The target was an NlpC/P60 domain-containing protein: MKYDDLLNVPFKKFGRDKSGFDCYGVVMECCKRAGTPLKDLYGGIVDLPAESVNDYISGGLNVRQIEEPKIGALIYSIYHGNTHVGYIVERGKVLHATMDKGVKISPLAVMKPIAYYEVINESDTL

The starting binder was a nanobody (VHH): QVQLQESGGGLVQAGESLRLSCAASGGTISNYPVGWFRQAPGKEREFVASISASGGFTYAMDFVKGRFTISRDNSKNTLYLQMNSLKPEDTAVYYCAASLYPFMDNGEEFYDYWGQGTQVTVSS

This is the structural model for those sequences.
Amino acid sequence: MKYDDLLNVPFKKFGRDKSGFDCYGVVMECCKRAGTPLKDLYGGIVDLPAESVNDYISGGLNVRQIEEPKIGALIYSIYHGNTHVGYIVERGKVLHATMDKGVKISPLAVMKPIAYYEVINESDTL
Amino acid sequence: QVQLQESGGGLVQAGESLRLSCAASGGTISNYPVGWFRQAPGKEREFVASISASGGFTYAMDFVKGRFTISRDNSKNTLYLQMNSLKPEDTAVYYCAASLYPFMDNGEEFYDYWGQGTQVTVSS
Repeated sequence: MKYDDLLNVPFKKFGRDKSGFDCYGVVMECCKRAGTPLKDLYGGIVDLPAESVNDYISGGLNVRQIEEPKIGALIYSIYHGNTHVGYIVERGKVLHATMDKGVKISPLAVMKPIAYYEVINESDTL
Repeated sequence: QVQLQESGGGLVQAGESLRLSCAASGGTISNYPVGWFRQAPGKEREFVASISASGGFTYAMDFVKGRFTISRDNSKNTLYLQMNSLKPEDTAVYYCAASLYPFMDNGEEFYDYWGQGTQVTVSS
């Protein structure tokens, strides 16, 4: 999917469009463009422990954990107590929104993800 | 609007303990991560520790790790900081903070709601 127009969009908590994205919002936009919409379950998420995105799944989030990174996968990262999500746009490249620089690309290796997820279609759950 | 109020500060000797409390009113904080910050005289406010909504995950900066323990009681809408083995360099105003946002972050600009602070003074 194309993502060049997302770059440098400012960070906005709960942001879901180009007026501003948060880390979850820009991942949702990437998933939408890729044809695999990610549910916006912010109101259903009660807890985000640093080592588990399984709380997304228990809240009805349409993802499945995968063992290895791939283009179109989501990452979950923890860095000095900061929890964060991003989207793998190209081999070794993560698109994500940061508070200080807005939407940017970072190397996957630098992000040090603790988990990877793929978005699942509801038709695939039967 | 959520309002936060710290309590439990005071004057203590080095090596002693204090327990800080942060009570929330005007809204619940039980569904969100929350944190403690501190500001020493003449210094910028710095992150101390944070805790997930359920309390299942905590993070503390290295300069307090092993000495300070963050906890919460969601039935009381209250956040705690147990401070053991206090040192003179722990002297600061301590603030609790909330963003009402599901992700954890240690940057002060991330937080929208702040208490007025409680003074902790540790004498040698």

Numbering is sequential along each chain, not by an antibody scheme. The target site comprised loops around Lys13, Asp47 and Met99, helix residues Cys23 and Tyr24, and the strands and turn from Tyr76 to Val85. All structures and outcomes were computed by comparing predicted interfaces, and none was measured. Each candidate was built on and judged against the reference, the best design up to that point.

## Candidate 1

The binder received p.Pro102Arg, p.Phe110Gln and p.Asp112Asn, all in CDR3. Pro102 had rested against target Phe14 and Tyr42, and Phe110 against target Lys13 and Met99, while Asp112 had formed a salt bridge with that lysine.

With these mutations, predicted binding was far worse. No reliable pose emerged. Losing nonpolar packing and a charge pair together was a plausible cause.

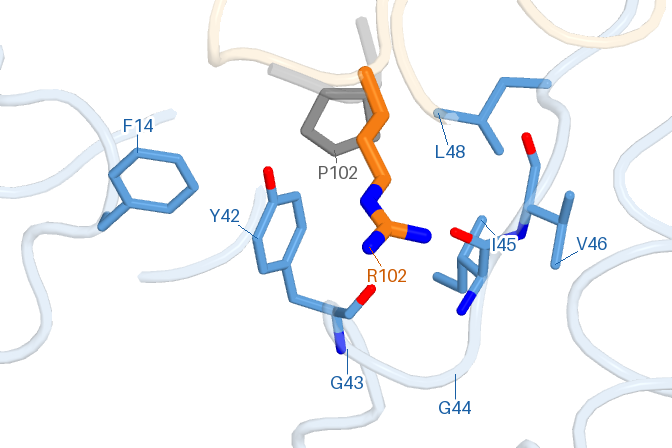
Mutation p.Pro102Arg laid onto the reference pose near target Phe14, Tyr42 and Val46, with the old side chain gray, the new one orange and target residues blue. Dashes in these pictures mark polar contacts in a single prediction; the text follows the consensus of the predictions, so the two can differ.

## Candidate 2

This candidate paired p.Tyr32Phe with p.Asn106Tyr. Tyr32, in CDR1, had made no lasting contact, whereas Asn106, in CDR3, had hydrogen-bonded to the target's His80 backbone and, through its own backbone, to target Asn82.

The predicted effect on binding was strongly negative, and the binder could not be placed with confidence. Tyrosine may have been too bulky for the target's turn, although neither mutation was tested alone.

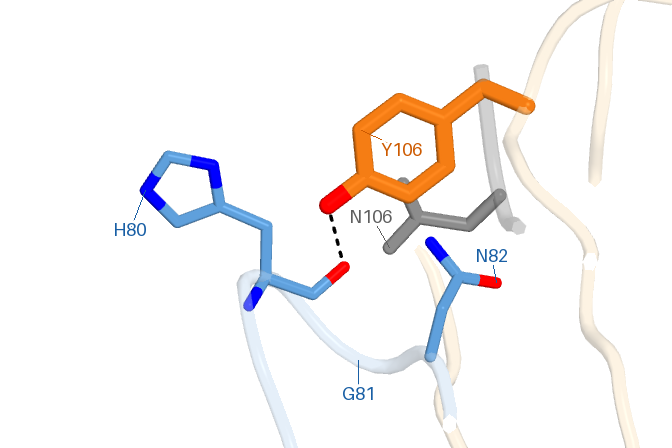
Mutation p.Asn106Tyr beside target His80, Gly81 and Asn82.

## Candidate 3

Here p.Tyr32Met, p.Phe57Gly and p.Asp105Gln were examined. Neither Tyr32 nor CDR2's Phe57 had engaged the target consistently, and CDR3's Asp105 had only grazed target Gly81 and Asn82.

Modelled binding was diminished. Gln105 settled against target Asn82 and binder Tyr59 reached target Ile78, but Tyr59 lost its hydrogen bond to target His80. Binder Phe103 and Met104 also lost packing with target Val85 and Thr83, respectively, suggesting that the loops sat less snugly.

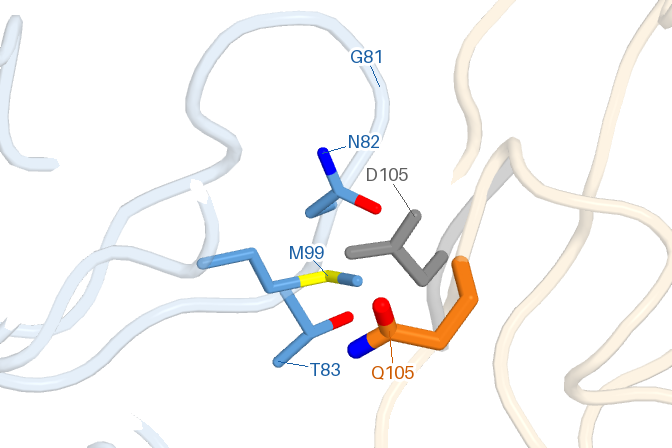
Mutation p.Asp105Gln with target Gly81, Asn82, Thr83 and Met99.

## Candidate 4

The mutations were p.Tyr59Glu, p.Asp105Thr and p.Asp112Thr. Tyr59, in CDR2, had lain against target His80 and Gly81, hydrogen-bonding to the histidine. Asp105 had brushed the same turn, and Asp112 had paired with target Lys13.

The resulting binder was expected to bind far worse and had no dependable pose. Removing an aromatic contact and a salt bridge may have loosened separate edges of the interface at once.

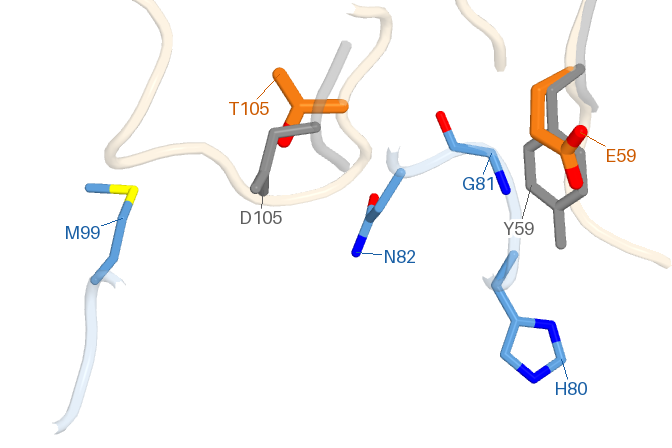
Mutations p.Tyr59Glu and p.Asp105Thr laid onto the reference pose, with target His80, Gly81, Asn82 and Met99.

## Candidate 5

This candidate combined p.Tyr32Arg, p.Phe57Ile and p.Tyr101Val. Only CDR3's Tyr101 had held steady contacts, lying against target Lys13, Phe14 and Asp22 and hydrogen-bonding to the aspartate.

The computed effect was strongly negative, leaving the pose uncertain. Valine lacks tyrosine's reach and hydroxyl, which made position 101 a likely but unproven contributor.

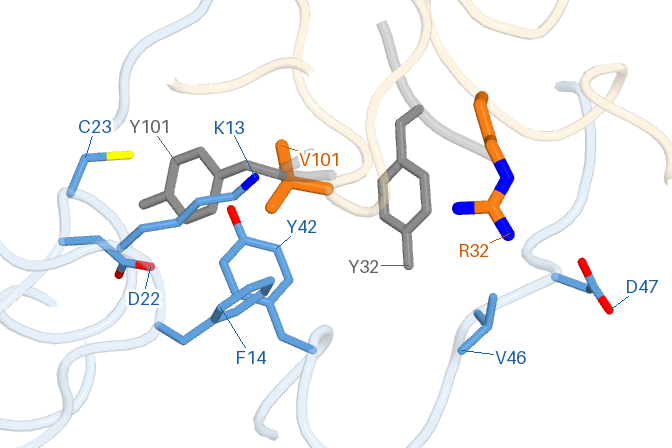
Mutations p.Tyr101Val and p.Tyr32Arg with target residues including Lys13, Phe14, Asp22 and Tyr42.

## Candidate 6

Next came p.Tyr101Glu, p.Asp105Thr and p.Asn106Tyr. Tyr101 had bonded to target Asp22, Asp105 had skimmed target Gly81 and Asn82, and Asn106 had bonded to target His80 and Asn82.

Predicted binding was greatly diminished, with no trustworthy pose. Glutamate could have been repelled by target Asp22, though Tyr106, shared with candidate 2, was also suspect.

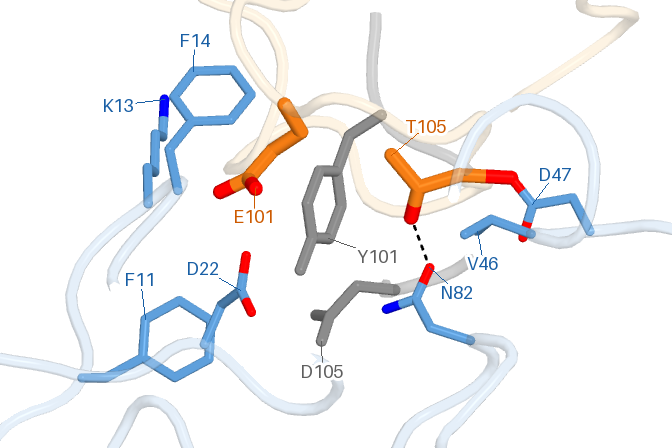
Mutations p.Tyr101Glu and p.Asp105Thr near target Lys13, Phe14, Asp22 and Asn82.

## Candidate 7

The binder received p.Pro33Asn in CDR1, p.Gly56Arg in CDR2 and p.Asp105Gln in CDR3. Pro33 and Gly56 had lacked stable contacts, and Asp105 had lightly touched target Gly81 and Asn82.

With these in place, the binder was predicted to bind better and replaced the starting design as the reference. Arg56 formed a salt bridge with target Asp55 and Gln105 leaned on target Asn82, while Asn33 found no regular partner. The pose shifted, bringing binder Phe57 onto target Tyr76 and binder Phe110 onto target Phe11. In exchange, binder Tyr59 left target His80, and Phe110 lost its backbone bond to target Lys13. The new charge pair and aromatic packing probably outweighed those losses.

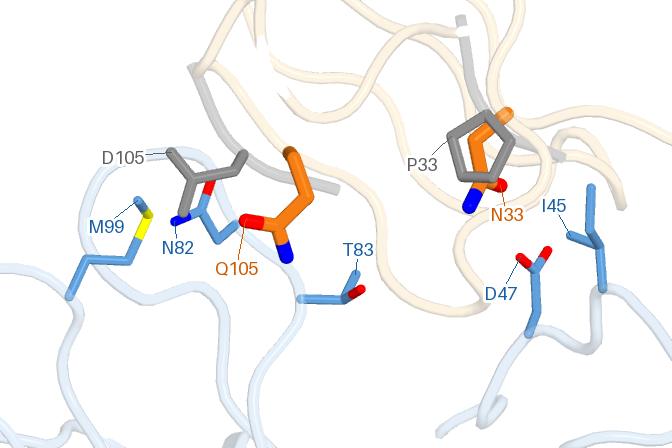
Mutations p.Asp105Gln and p.Pro33Asn with target Ile45, Asp47, Asn82, Thr83 and Met99.

## Candidate 8

This candidate paired p.Val34Met with p.Asn106Thr. Val34, in CDR1, had made no persistent contact, while Asn106 had hydrogen-bonded to target His80 and Asn82.

The modelled effect on binding was positive, and both mutations were carried forward. Thr106 kept the backbone bond to target Asn82 and traded the His80 bond for packing against target Gly81. Binder Phe57 gained target Asp47 and Leu48, binder Pro102 exchanged target Tyr42 for Gly44, and the Arg56 salt bridge disappeared. Compact threonine may have suited the turn, or Met34 may have adjusted the loops from within.

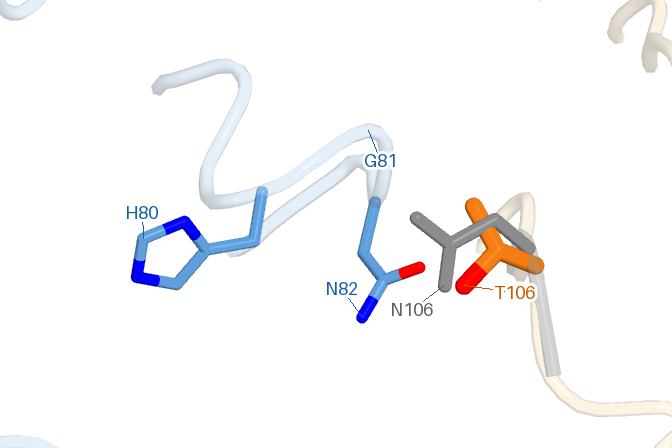
Mutation p.Asn106Thr beside target His80, Gly81 and Asn82.

## Candidate 9

Here p.Phe57Tyr, p.Tyr101Trp and p.Phe103Met were examined. Phe57 had covered a largely nonpolar target patch including Leu48, Pro49, Tyr76, Ile78 and Ile114. Tyr101 had bonded to target Asp22, and CDR3's Phe103 had nestled among target Cys23, Tyr24, Leu41, Val46 and Thr83 to Val85.

Computed binding was sharply diminished. Tyr57 retained only target Tyr76 and Ile114. Trp101 reached target Phe11 but lost Phe14 and the Asp22 hydrogen bond, while Met103 gained target Tyr76 but lost Tyr24, Leu41 and Val46. Binder Pro102 also lost packing. The substitutions were chemically conservative, so exact shape seemed to matter.

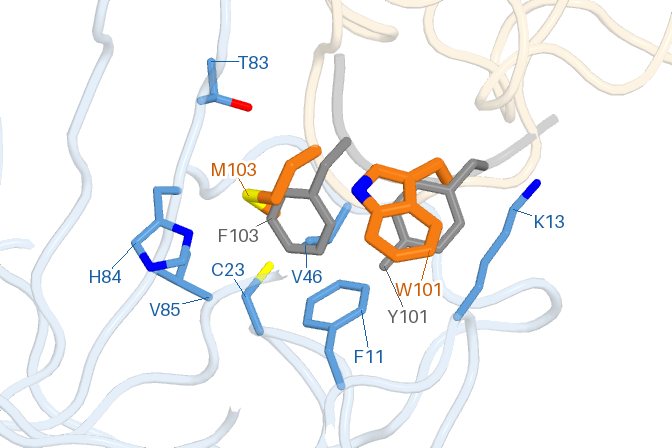
Mutations p.Phe103Met and p.Tyr101Trp among target residues including Phe11, Lys13, Cys23 and Val85.

## Candidate 10

The mutations were p.Ser54Ile, p.Phe57Val and p.Pro102Ser. Ser54, in CDR2, had bonded to target Asp47 through backbone and side chain, and Phe57 had covered the nonpolar patch. Pro102 had contacted target Phe14, Leu41 and Gly44, with a backbone hydrogen bond to target Val46.

This binder was predicted to bind far worse, and its placement was unresolved. Losing the hydroxyl at position 54 and shrinking both packing residues could each have contributed.

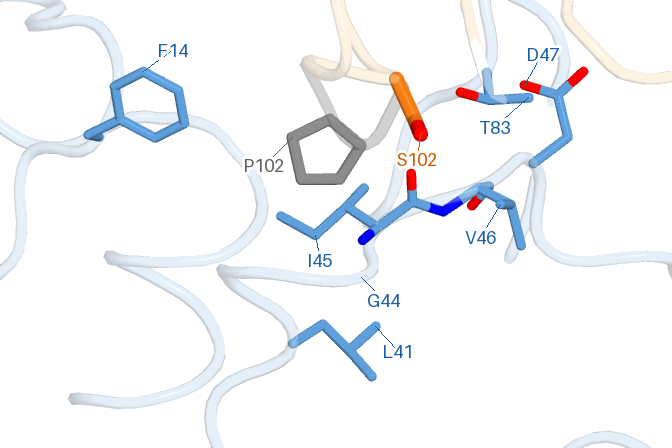
Mutation p.Pro102Ser with target residues including Phe14, Leu41, Gly44 and Val46.

## Candidate 11

This candidate combined p.Asn33Pro and p.Arg56Gly, both returns to the starting residue, with p.Gln105Thr. Asn33 had grazed target Ile45, Arg56 had skimmed target Asp47 and Pro49, and Gln105 had rested on target Asn82.

The predicted effect was strongly negative. Thr105 hydrogen-bonded to target Asn82, but Pro33 and Gly56 held no steady contacts. Binder Phe57 lost target Asp47 and Thr83, and binder Pro102 lost target Leu41. The replaced residues may therefore have helped position their neighbours.

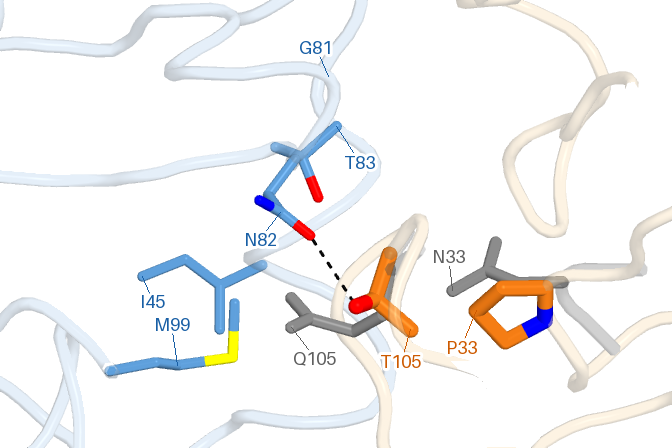
Mutations p.Gln105Thr and p.Asn33Pro with target Ile45, Gly81, Asn82, Thr83 and Met99.

## Candidate 12

Next came p.Pro102Gly and p.Asp112Glu. Pro102 had sat against target Phe14, Leu41 and Gly44 and bonded to the target's Val46 backbone. Asp112 had only just reached target Lys13.

Modelled binding was greatly diminished, and no convincing pose was found. Glycine removes both proline's packing surface and its rigidity, which may have left CDR3 poorly organised.

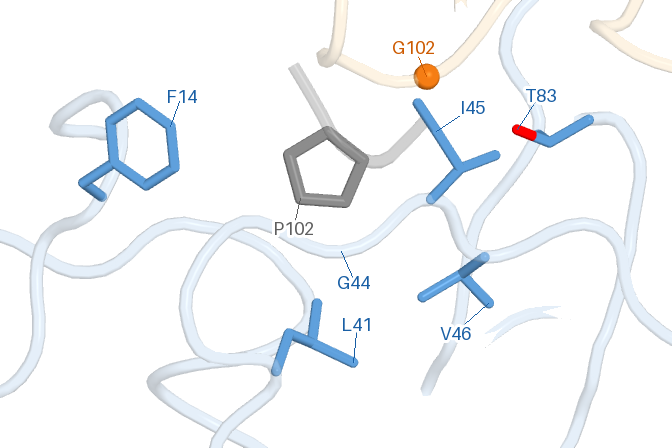
Mutation p.Pro102Gly laid onto the reference pose near target Phe14, Leu41, Gly44 and Val46.

## Candidate 13

The binder received p.Tyr59Phe in CDR2, with p.Leu100Glu and p.Gly107Asn in CDR3. Tyr59 had rested on target Gly81, Leu100 had brushed target Gly43 and Ile45, and Gly107 had lacked a regular partner.

With these mutations, the binder was expected to bind better and became the reference. Phe59 and Glu100 kept their predecessors' contacts, Asn107 lightly touched target Met99, and binder Phe57 lost target Asp47. These contacts did not explain the gain.

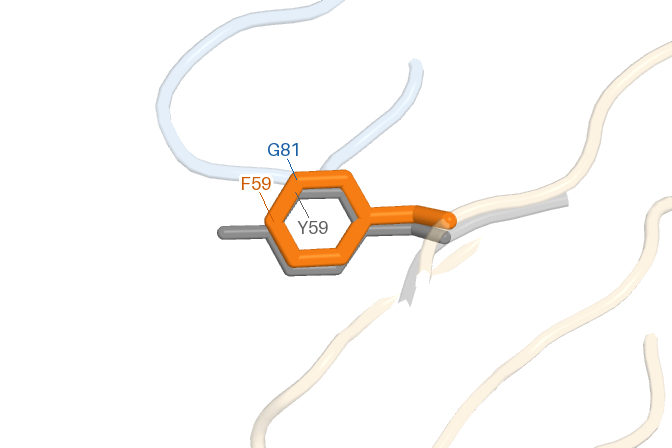
Mutation p.Tyr59Phe beside target Gly81.

## Candidate 14

The mutations were p.Tyr32Met, p.Phe57Gly and p.Asn107Pro. Tyr32 had made no lasting contact and Asn107 had grazed target Met99, while Phe57 had spanned target Leu48, Pro49, Tyr76, Ile78, Thr83 and Ile114.

The computed effect on binding was negative. Met32 stayed unengaged and Gly57 merely brushed target Asp47. Pro107 packed against target Met99, binder Gln105 bonded to the target's Thr83 backbone, and binder Phe103 exchanged target His84 for Leu41. These gains apparently could not offset uncovering the nonpolar patch.

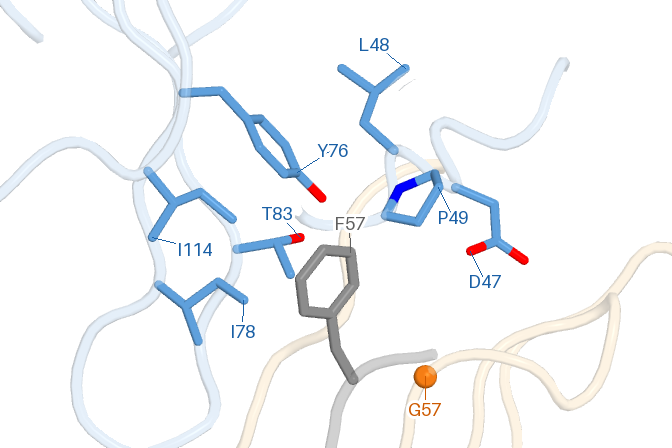
Mutation p.Phe57Gly with target residues including Leu48, Pro49, Tyr76, Ile78 and Ile114.

## Candidate 15

Here p.Arg56Gly, p.Phe57Gly and p.Thr106Asn were examined. Arg56 had hydrogen-bonded to target Ser52 and the target's Asp47 backbone, Phe57 had covered its patch, and Thr106 had engaged target Gly81 and Asn82.

Predicted binding was sharply diminished, and the pose shifted. Gly56 grazed target Asp47, Gly57 bonded to it through the backbone, and Asn106 bonded to target His80 and Asn82. Binder Met104 gained target Phe11 and Met99 but lost its backbone pairing with target Thr83, while binder Pro102 and Phe103 lost target Phe14 and His84, respectively. The new contacts seemed a poor substitute for a well-seated core.

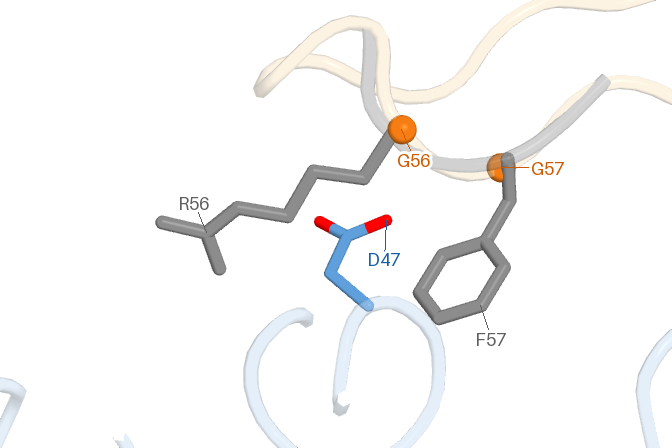
Mutations p.Phe57Gly and p.Arg56Gly near target Asp47, with the reference binder laid onto the new pose.

## The best design and what the target favored

Candidate 13 was the best overall, with predicted binding far better than the start and a confidently modelled interface. It accumulated the mutations of candidates 7, 8 and 13: QVQLQESGGGLVQAGESLRLSCAASGGTISNYNMGWFRQAPGKEREFVASISASGRFTFAMDFVKGRFTISRDNSKNTLYLQMNSLKPEDTAVYYCAASEYPFMQTNEEFYDYWGQGTQVTVSS

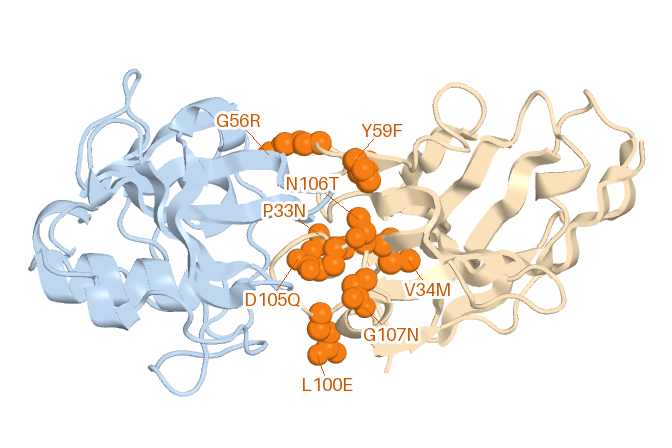
The final complex, with the target pale blue, the binder pale orange and side chains that differ from the start as orange spheres.

The predictions favored keeping the binder's CDR3 core: Tyr101 with its ring and hydroxyl at target Asp22, rigid Pro102 against target Phe14 and Val46, aromatic Phe103 between target Tyr24 and Val85, and Met104 pairing backbones with target Thr83. Around it, they favored neutral Gln105 and compact Thr106 at the target's turn, and retained Phe110 against target Phe11, Lys13 and Met99.

In CDR2, the preferred design offered small hydrogen-bond donors, binder Ser52 and Ser54, to target Asp47, with the longer donor Arg56 alongside. Phe57 covered the nonpolar patch around target Tyr76, and Phe59 kept a ring against target Gly81.

The predictions disfavored every combination that replaced binder Phe57, Tyr101, Pro102 or Phe103, returned position 56 to glycine, or put tyrosine at 106. Candidates that changed binder Tyr32 or Asp112 also fared worse, but always alongside changes at those positions or to other interface residues. Because mutations always came in groups, each of these preferences remained an inference.